# A nanobody against phage tail assembly chaperone G

The target is phage tail assembly chaperone G from Terribacillus, possibly a single domain of it.

Target sequence: MALTLKLTLTDDKGKQKEKLYTINKVKAVFLRKALEQDMRIDYTEMKLEVVDELVGFCVDVFGHQFSADEFYEGLNTDELFQTVGRIKAYCRGVQGITEANPPAADEEFEENKDTEPVGK

Starting nanobody, numbered sequentially: QVQLQESGGGLVQAGGSLRLSCAASGISLDDALLAWYRQTPGKQRERIAIIAPQGLAVYVDSVKGRFTISRDDAKNTMYLQMNSLIPEDTAVYYCNLNIFEGNRDQYFWGRGTQVTVSS

The predicted pose of the binder on its target:
Amino acid sequence: MALTLKLTLTDDKGKQKEKLYTINKVKAVFLRKALEQDMRIDYTEMKLEVVDELVGFCVDVFGHQFSADEFYEGLNTDELFQTVGRIKAYCRGVQGITEANPPAADEEFEENKDTEPVGK
Amino acid sequence: QVQLQESGGGLVQAGGSLRLSCAASGISLDDALLAWYRQTPGKQRERIAIIAPQGLAVYVDSVKGRFTISRDDAKNTMYLQMNSLIPEDTAVYYCNLNIFEGNRDQYFWGRGTQVTVSS
Repeated sequence: MALTLKLTLTDDKGKQKEKLYTINKVKAVFLRKALEQDMRIDYTEMKLEVVDELVGFCVDVFGHQFSADEFYEGLNTDELFQTVGRIKAYCRGVQGITEANPPAADEEFEENKDTEPVGK
Repeated sequence: QVQLQESGGGLVQAGGSLRLSCAASGISLDDALLAWYRQTPGKQRERIAIIAPQGLAVYVDSVKGRFTISRDDAKNTMYLQMNSLIPEDTAVYYCNLNIFEGNRDQYFWGRGTQVTVSS
């Protein structure tokens, strides 16, 4: 399935435009790299260097259709890590992911026990 | 209700082998990222192996070449084959299932199984 990313970027005339970027399949090298990052990176301590690495991964997955600077500029702060997470899930083969940054969800999916010791 | 249950732990002499199993119920392993973690007293739980739905596996250096993670999605079970065990491998081993649902990663844990490697 294809994956689409929407970045809101400023054009040459200073106007904001939405740009759509699409990939159809993820090459196995990106699955491997995503897994290796997960083994190494401490997500409880997100330094700028780690964030830059994760953004670079997203740029690589999309075949450099946009730069890291454009990735940062095109996303709001509240959607950055969710977008990275969805791109990585797509690389792992998670079904049903067609937009890296879908329109904001109206509600929290779950406010309950998954952040607690026992899930359902 | 999701449950993960480890088995196969125990006491083994250095150089020996063990095979851990983790059976899942209440959830399918399809599309899940599966992992084994271990924890020694006084330390944080560490991820030592992960395997993607397509079967690609990655390991920390300390177990690479000695441990093999695998999955049998038809039996809803994952495994950790542990060869050439050393006393430093002594720990409680936990299986972990990671699914992406509700626009976020969700994690499920087993209760752990003790592995003790004697010299």

All structures and binding outcomes here are computational predictions, judged by a model's score for the interface rather than measured.

## Contacts made by the CDR loops

The first variant, Leu29Phe with Asn103Asp, scores above the starting nanobody and becomes the working design. In CDR3, Asn103 hydrogen-bonds to target Gln82 and Arg86; aspartate keeps the Gln82 bond and forms a salt bridge with Arg86. Position 29 in CDR1 has no steady contact either way, but nearby binder Asp31 now reaches target Val94 and the backbone of Gln95. Either edit could be responsible.

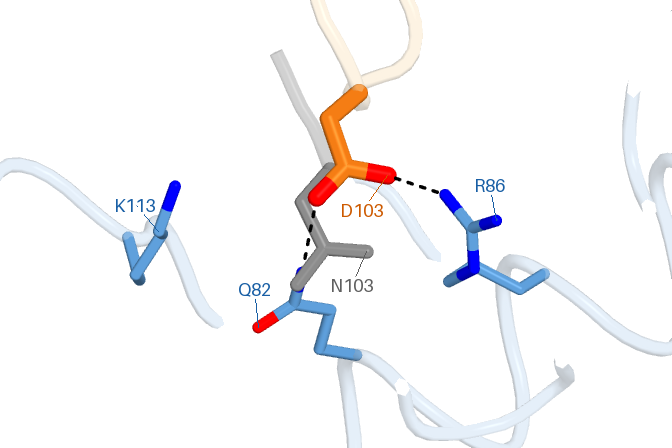
Asn103Asp beside target Gln82 and Arg86, with the old side chain in gray, the new one in orange and target residues in blue. Throughout, dashed lines are the polar contacts of just the one model drawn; the text follows the consensus of the predictions, so the two can differ.

Leu56Met with Asp103Asn is a further predicted gain and is carried forward. Methionine in CDR2 covers the same target residues as leucine, Leu31, Arg32 and Leu35, and its flexibility may let it fit this helix better. Position 103 returns to hydrogen bonding with target Gln82 and Arg86, so the salt bridge appears dispensable.

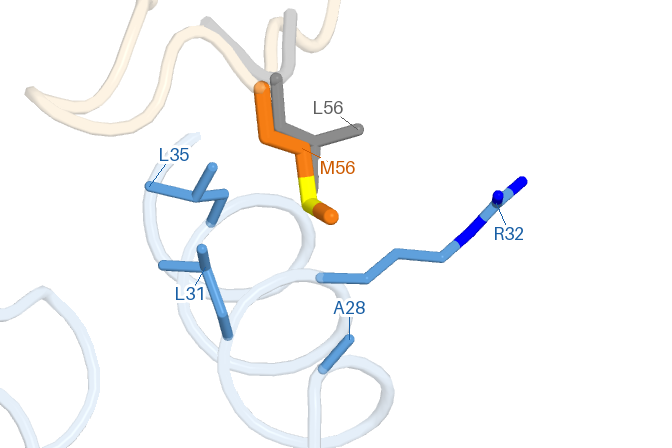
Leu56Met with target Leu31, Arg32 and Leu35.

Ala52Thr with Val58Thr scores far below the working design, and the model finds no reliable pose. Both original CDR2 side chains rest on target Leu35, and Val58 also meets target Met39. Threonine brings hydroxyl groups to this greasy surface and adds bulk at 52, either of which could disturb the fit.

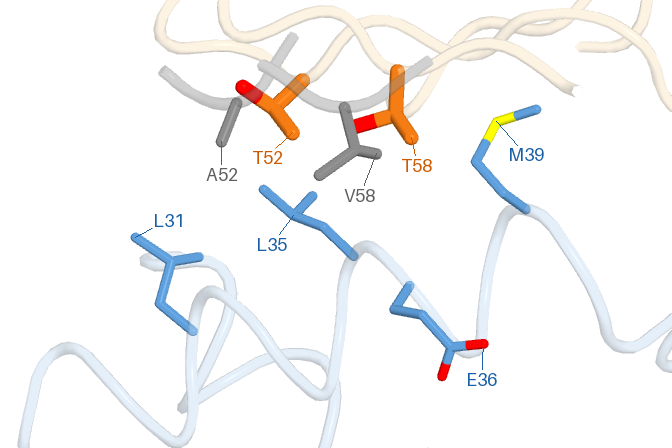
Ala52Thr and Val58Thr near target Leu31, Leu35, Glu36 and Met39.

The CDR3 pair Gly102Asn and Tyr107His gives a better predicted binder, and both edits stay. Gly102 only grazes target Glu108, and neither Tyr107 nor the new residues hold a steady contact. Binder Asp31 gains packing against target Gln95, and binder Phe100 against target Gly85, which suggests an indirect effect on how the loops sit.

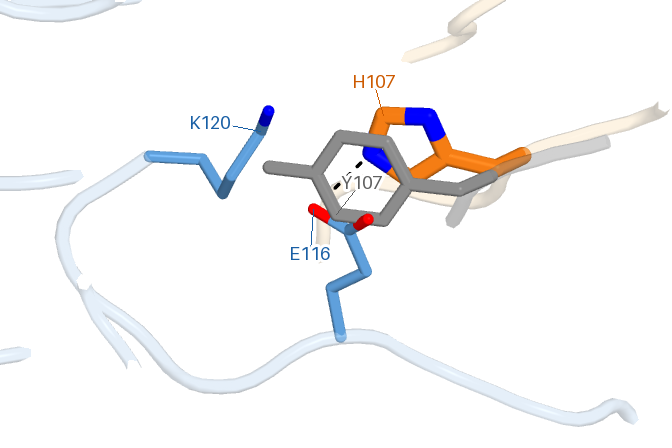
Tyr107His with target Glu116 and Lys120.

## CDR2 and the target helix around Leu35

Combining Ile50Leu and Val58Phe brings a large predicted loss. Ile50 lies against target Asp38 and Met39, whereas leucine trades Asp38 for Leu35. Phe58 keeps valine's contacts with target Leu35, Glu36 and Met39 and adds Arg32, while binder Leu33 also reaches target Leu35. Crowding along the helix is possible, but the added contacts do not themselves explain the result.

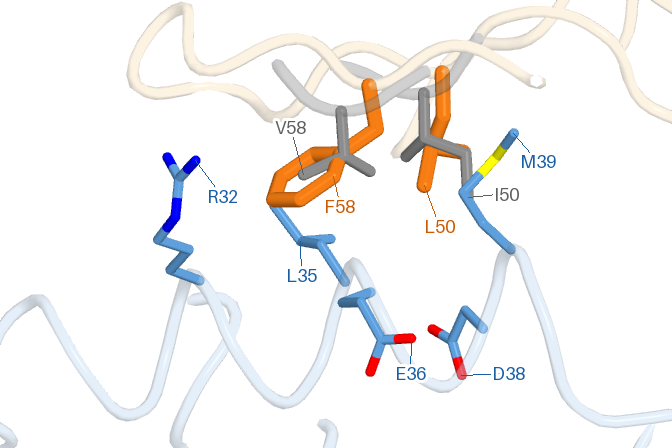
Ile50Leu and Val58Phe with target Arg32, Leu35, Glu36, Asp38 and Met39.

A variant carrying Ala52Phe and Gln106Tyr is expected to be a much weaker binder, and its placement is uncertain. Gln106 in CDR3 has no steady contact to lose, while Ala52 sits directly on target Leu35. Both larger residues tried at 52 accompany the loss of a reliable pose, hinting at limited room, though neither is tested alone.

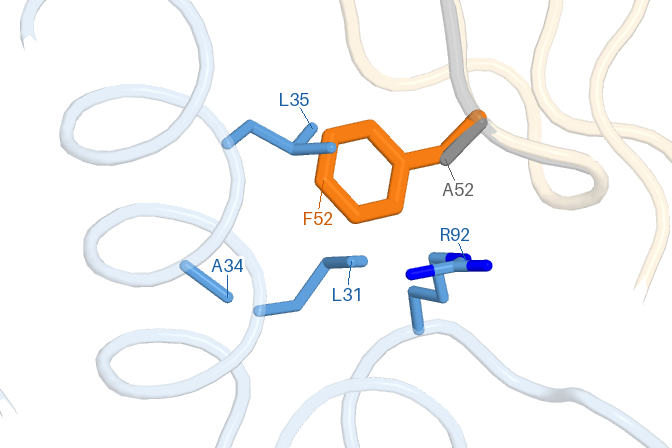
Ala52Phe, laid onto the earlier design's pose, with target Leu31, Ala34, Leu35 and Arg92.

Asp30Ser with Ile50Phe is far inferior by the score. Phenylalanine retains target Asp38 and Met39 and extends to Leu35, which binder Leu33 now touches too, and the pose shifts. Position 30 in CDR1 makes no steady contact as either residue. The shift could stem from the larger ring or from an altered CDR1.

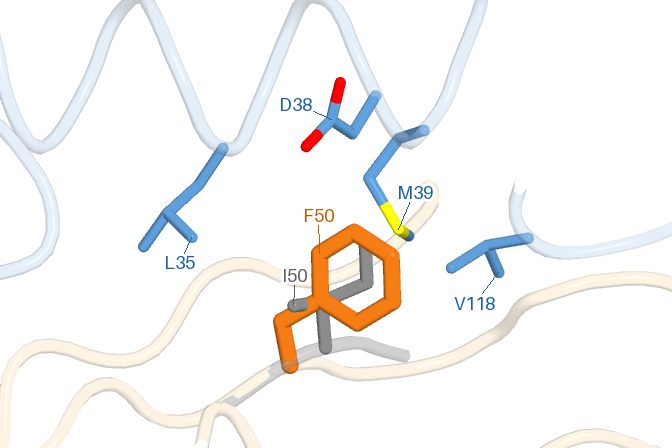
Ile50Phe with target Leu35, Asp38 and Met39.

## CDR3 and the surface around target Ala89 and Arg92

Phe100Trp with Gln106Arg scores about level with the working design and is not kept. Tryptophan occupies the same patch as phenylalanine, formed by target Gly85, Arg86, Ala89, Val94 and Ile97, and position 106 still has no steady partner. Binder Leu33 picks up target Leu35, while binder Asp31 loses its packing on target Gln95. The patch seems to accept a larger aromatic without rewarding it.

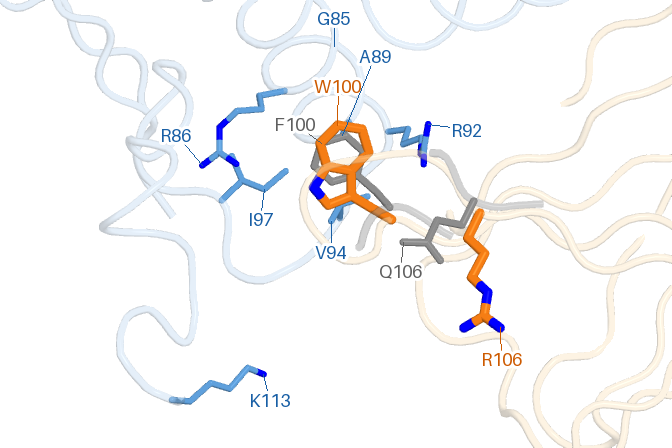
Phe100Trp and Gln106Arg with target Gly85, Arg86, Ala89, Val94, Ile97 and Lys113.

With Phe100Glu and Arg104Lys, the variant is a far poorer predicted binder and has no dependable pose. The edit at 104 conserves charge at a position without steady contacts. Glu100 is the likelier cause, since it replaces a ring on a largely nonpolar patch with a carboxylate that is costly to bury, even near target Arg86.

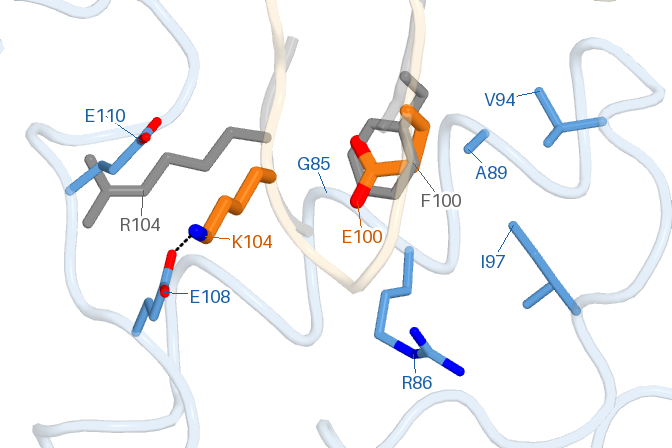
Phe100Glu and Arg104Lys with target Gly85, Arg86, Ala89, Val94, Ile97, Glu108 and Glu110.

Arg104Leu with Asp105Gln also scores far below the working design. Position 104 remains without a steady contact. Asp105 forms a salt bridge with target Arg92, but neutral glutamine only brushes target Arg92 and Lys120. Losing that charge pair is the most direct explanation, although Leu104 could also affect the loop.

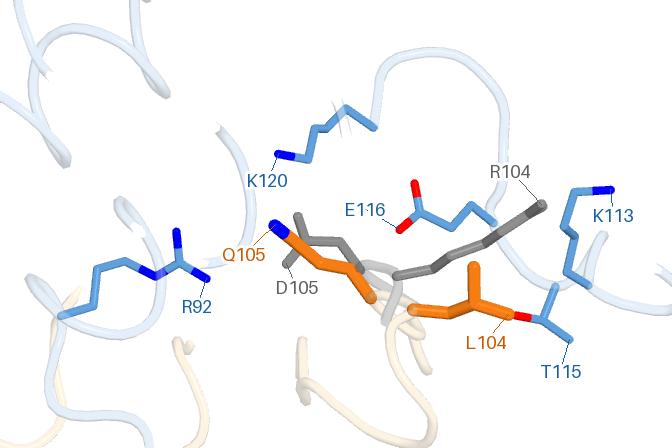
Arg104Leu and Asp105Gln with target Arg92, Lys113, Glu116 and Lys120.

## The patch at target Met39 and its surrounding loops

Ile50Glu with Asn102Gly produces a large predicted loss and leaves the pose unresolved. Asn102 has no steady contact, and earlier designs dock with glycine there, so suspicion falls on Glu50. It would put negative charge beside target Asp38 and remove hydrophobic cover from target Met39.

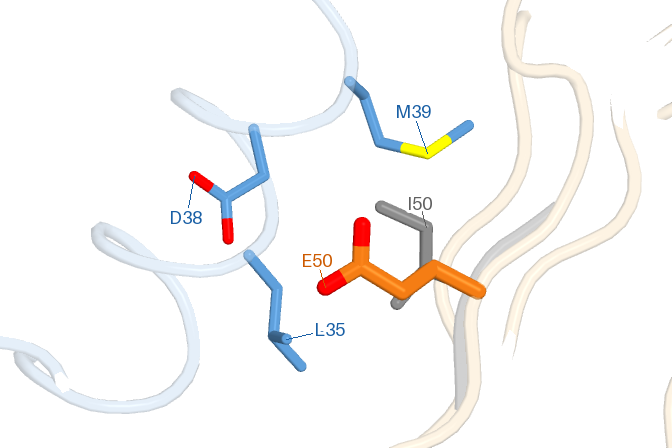
Ile50Glu with target Leu35, Asp38 and Met39.

The variant with Gln106Arg and His107Lys is much inferior by the score. Neither original residue has a steady contact; Arg106 just skims target Glu110, and Lys107 finds no lasting partner. The pose moves, bringing binder Phe108 against target Asn112, while binder Asp31 loses target Val94 and its backbone bond to Gln95, and binder Phe100 loses target Gly85. Because Arg106 is tolerated alongside Trp100, Lys107 or the adjacent positive charges look more responsible.

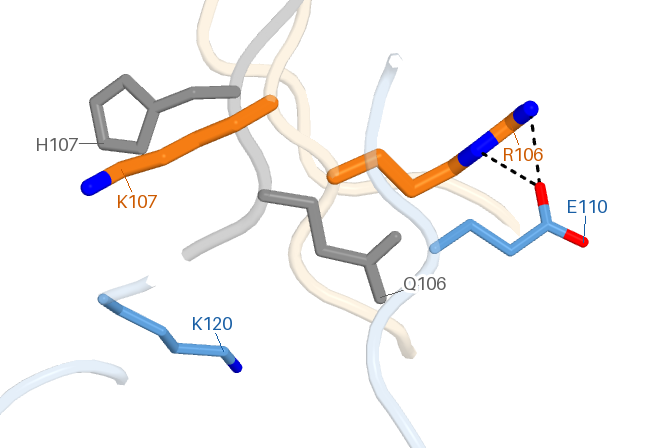
Gln106Arg and His107Lys with target Glu110 and Lys120, the old binder laid onto the new pose.

Met56Arg with Phe100Gln is expected to bind far more weakly, and the model cannot place it with confidence. Arg56 would bring positive charge to target Leu31, Arg32 and Leu35, while Gln100 removes the ring from the patch around target Ala89 and Val94. Both hydrophobic contacts change at once, so their shares cannot be separated.

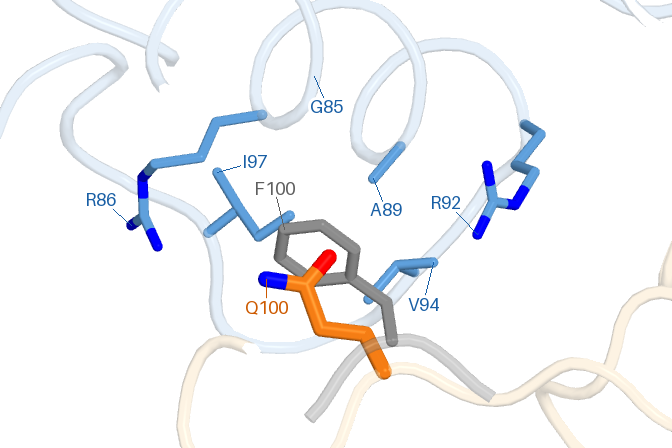
Phe100Gln, laid onto the earlier design's pose, with target Gly85, Arg86, Ala89, Val94 and Ile97.

Leu33Glu with Ile50Lys scores far lower than the working design, again without a settled pose. Leu33 in CDR1 leans on target Arg92, and Ile50 on target Asp38 and Met39. The new charges look complementary to Arg92 and Asp38, but any pairing probably fails to repay the lost nonpolar packing.

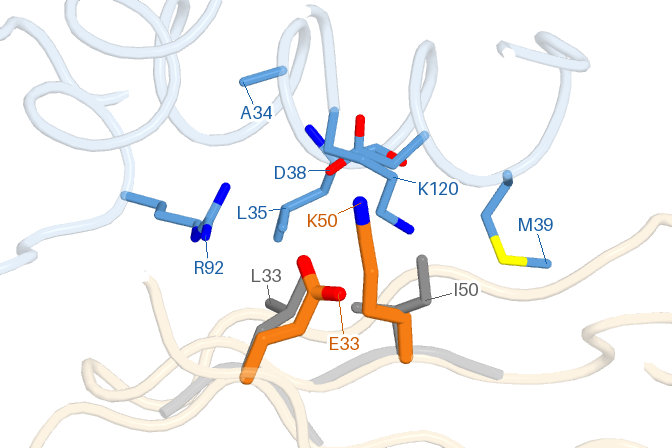
Leu33Glu and Ile50Lys, laid onto the earlier design's pose, with target Leu35, Asp38, Met39 and Arg92.

Ile50Phe with Tyr59Phe is superior by the score and becomes the working design. Phe50 keeps isoleucine's contacts with target Asp38 and Met39, and CDR2 position 59 only grazes Met39 before and after. Binder framework Arg47 gains a hydrogen bond to the backbone of target Ile41. The same Phe50 accompanies a large predicted loss when paired with Asp30Ser, so either Ser30 is the problem there or the ring depends on Phe59.

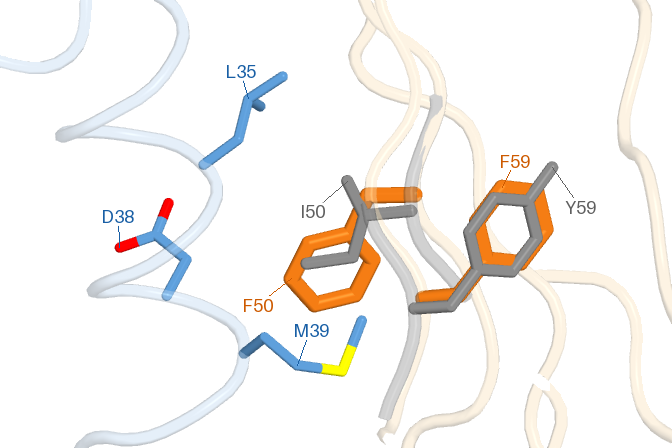
Ile50Phe and Tyr59Phe with target Leu35, Asp38 and Met39.

Pro53Gln with Asn103Ser makes a much poorer predicted binder with no trustworthy pose. Pro53 hardly meets target Arg92, but its rigidity may hold CDR2 in shape. Serine may be too short to reproduce the hydrogen bonds and packing of Asn103 with target Gln82 and Arg86.

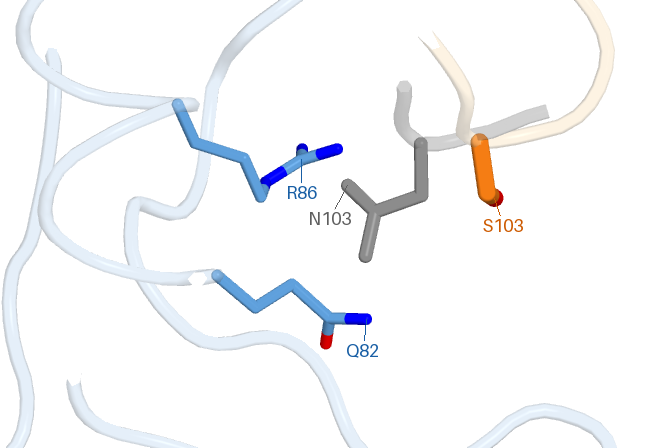
Asn103Ser, laid onto the earlier design's pose, with target Gln82 and Arg86.

Asp31Met with Asp105Glu scores far below the working design, and its docking is uncertain. Binder Asp31 lies against target Val94 and Gln95 and hydrogen-bonds to the Gln95 backbone, a role that methionine's side chain fills poorly. Glu105 keeps its charge, but its extra length may misalign the salt bridge to target Arg92. Either could account for the result.

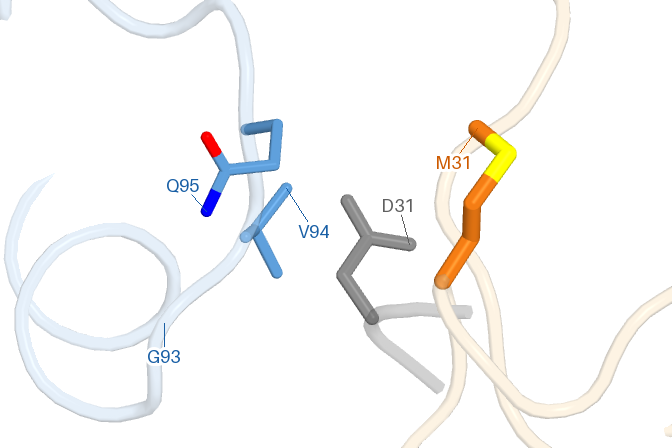
Asp31Met, laid onto the earlier design's pose, with target Gly93, Val94 and Gln95.

## The assembled interface

The best design carries Leu29Phe, Ile50Phe, Leu56Met, Tyr59Phe, Gly102Asn and Tyr107His. It scores far above the start, and its predicted interface is confident.

Final sequence: QVQLQESGGGLVQAGGSLRLSCAASGISFDDALLAWYRQTPGKQRERIAFIAPQGMAVFVDSVKGRFTISRDDAKNTMYLQMNSLIPEDTAVYYCNLNIFENNRDQHFWGRGTQVTVSS

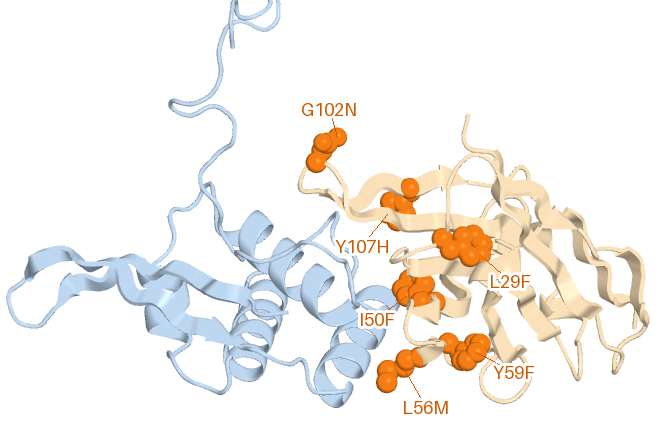
The final complex, with the target in pale blue, the binder in pale orange and side chains that differ from the start as orange spheres.

The predictions favor nonpolar cover over two target surfaces. On the helix bearing target Leu31, Leu35 and Met39, they favor binder Phe50 alongside Phe59, a small Ala52, Met56 and a compact Val58. On the patch at target Ala89, Val94 and Ile97, they favor an aromatic at binder position 100, either phenylalanine or tryptophan.

Polar contacts complete the modelled interface. Binder Asp105 pairs with target Arg92, which binder Leu33 also rests against, and binder Asn103 bonds to target Gln82 and Arg86. Binder Asp31, Arg47 and Gln54 bond to target backbone at Gln95, the stretch from Asp38 to Ile41, and Arg92, respectively.

The predictions argue against charged or polar replacements at binder positions 33, 50, 56 and 100, extra bulk at 52 or 58, altering Asp105, and adjacent positive charges at 106 and 107. Each of these lessons is inferred from paired edits. Residues with no steady contact also deserve care, since editing them can move the loops that do meet the target.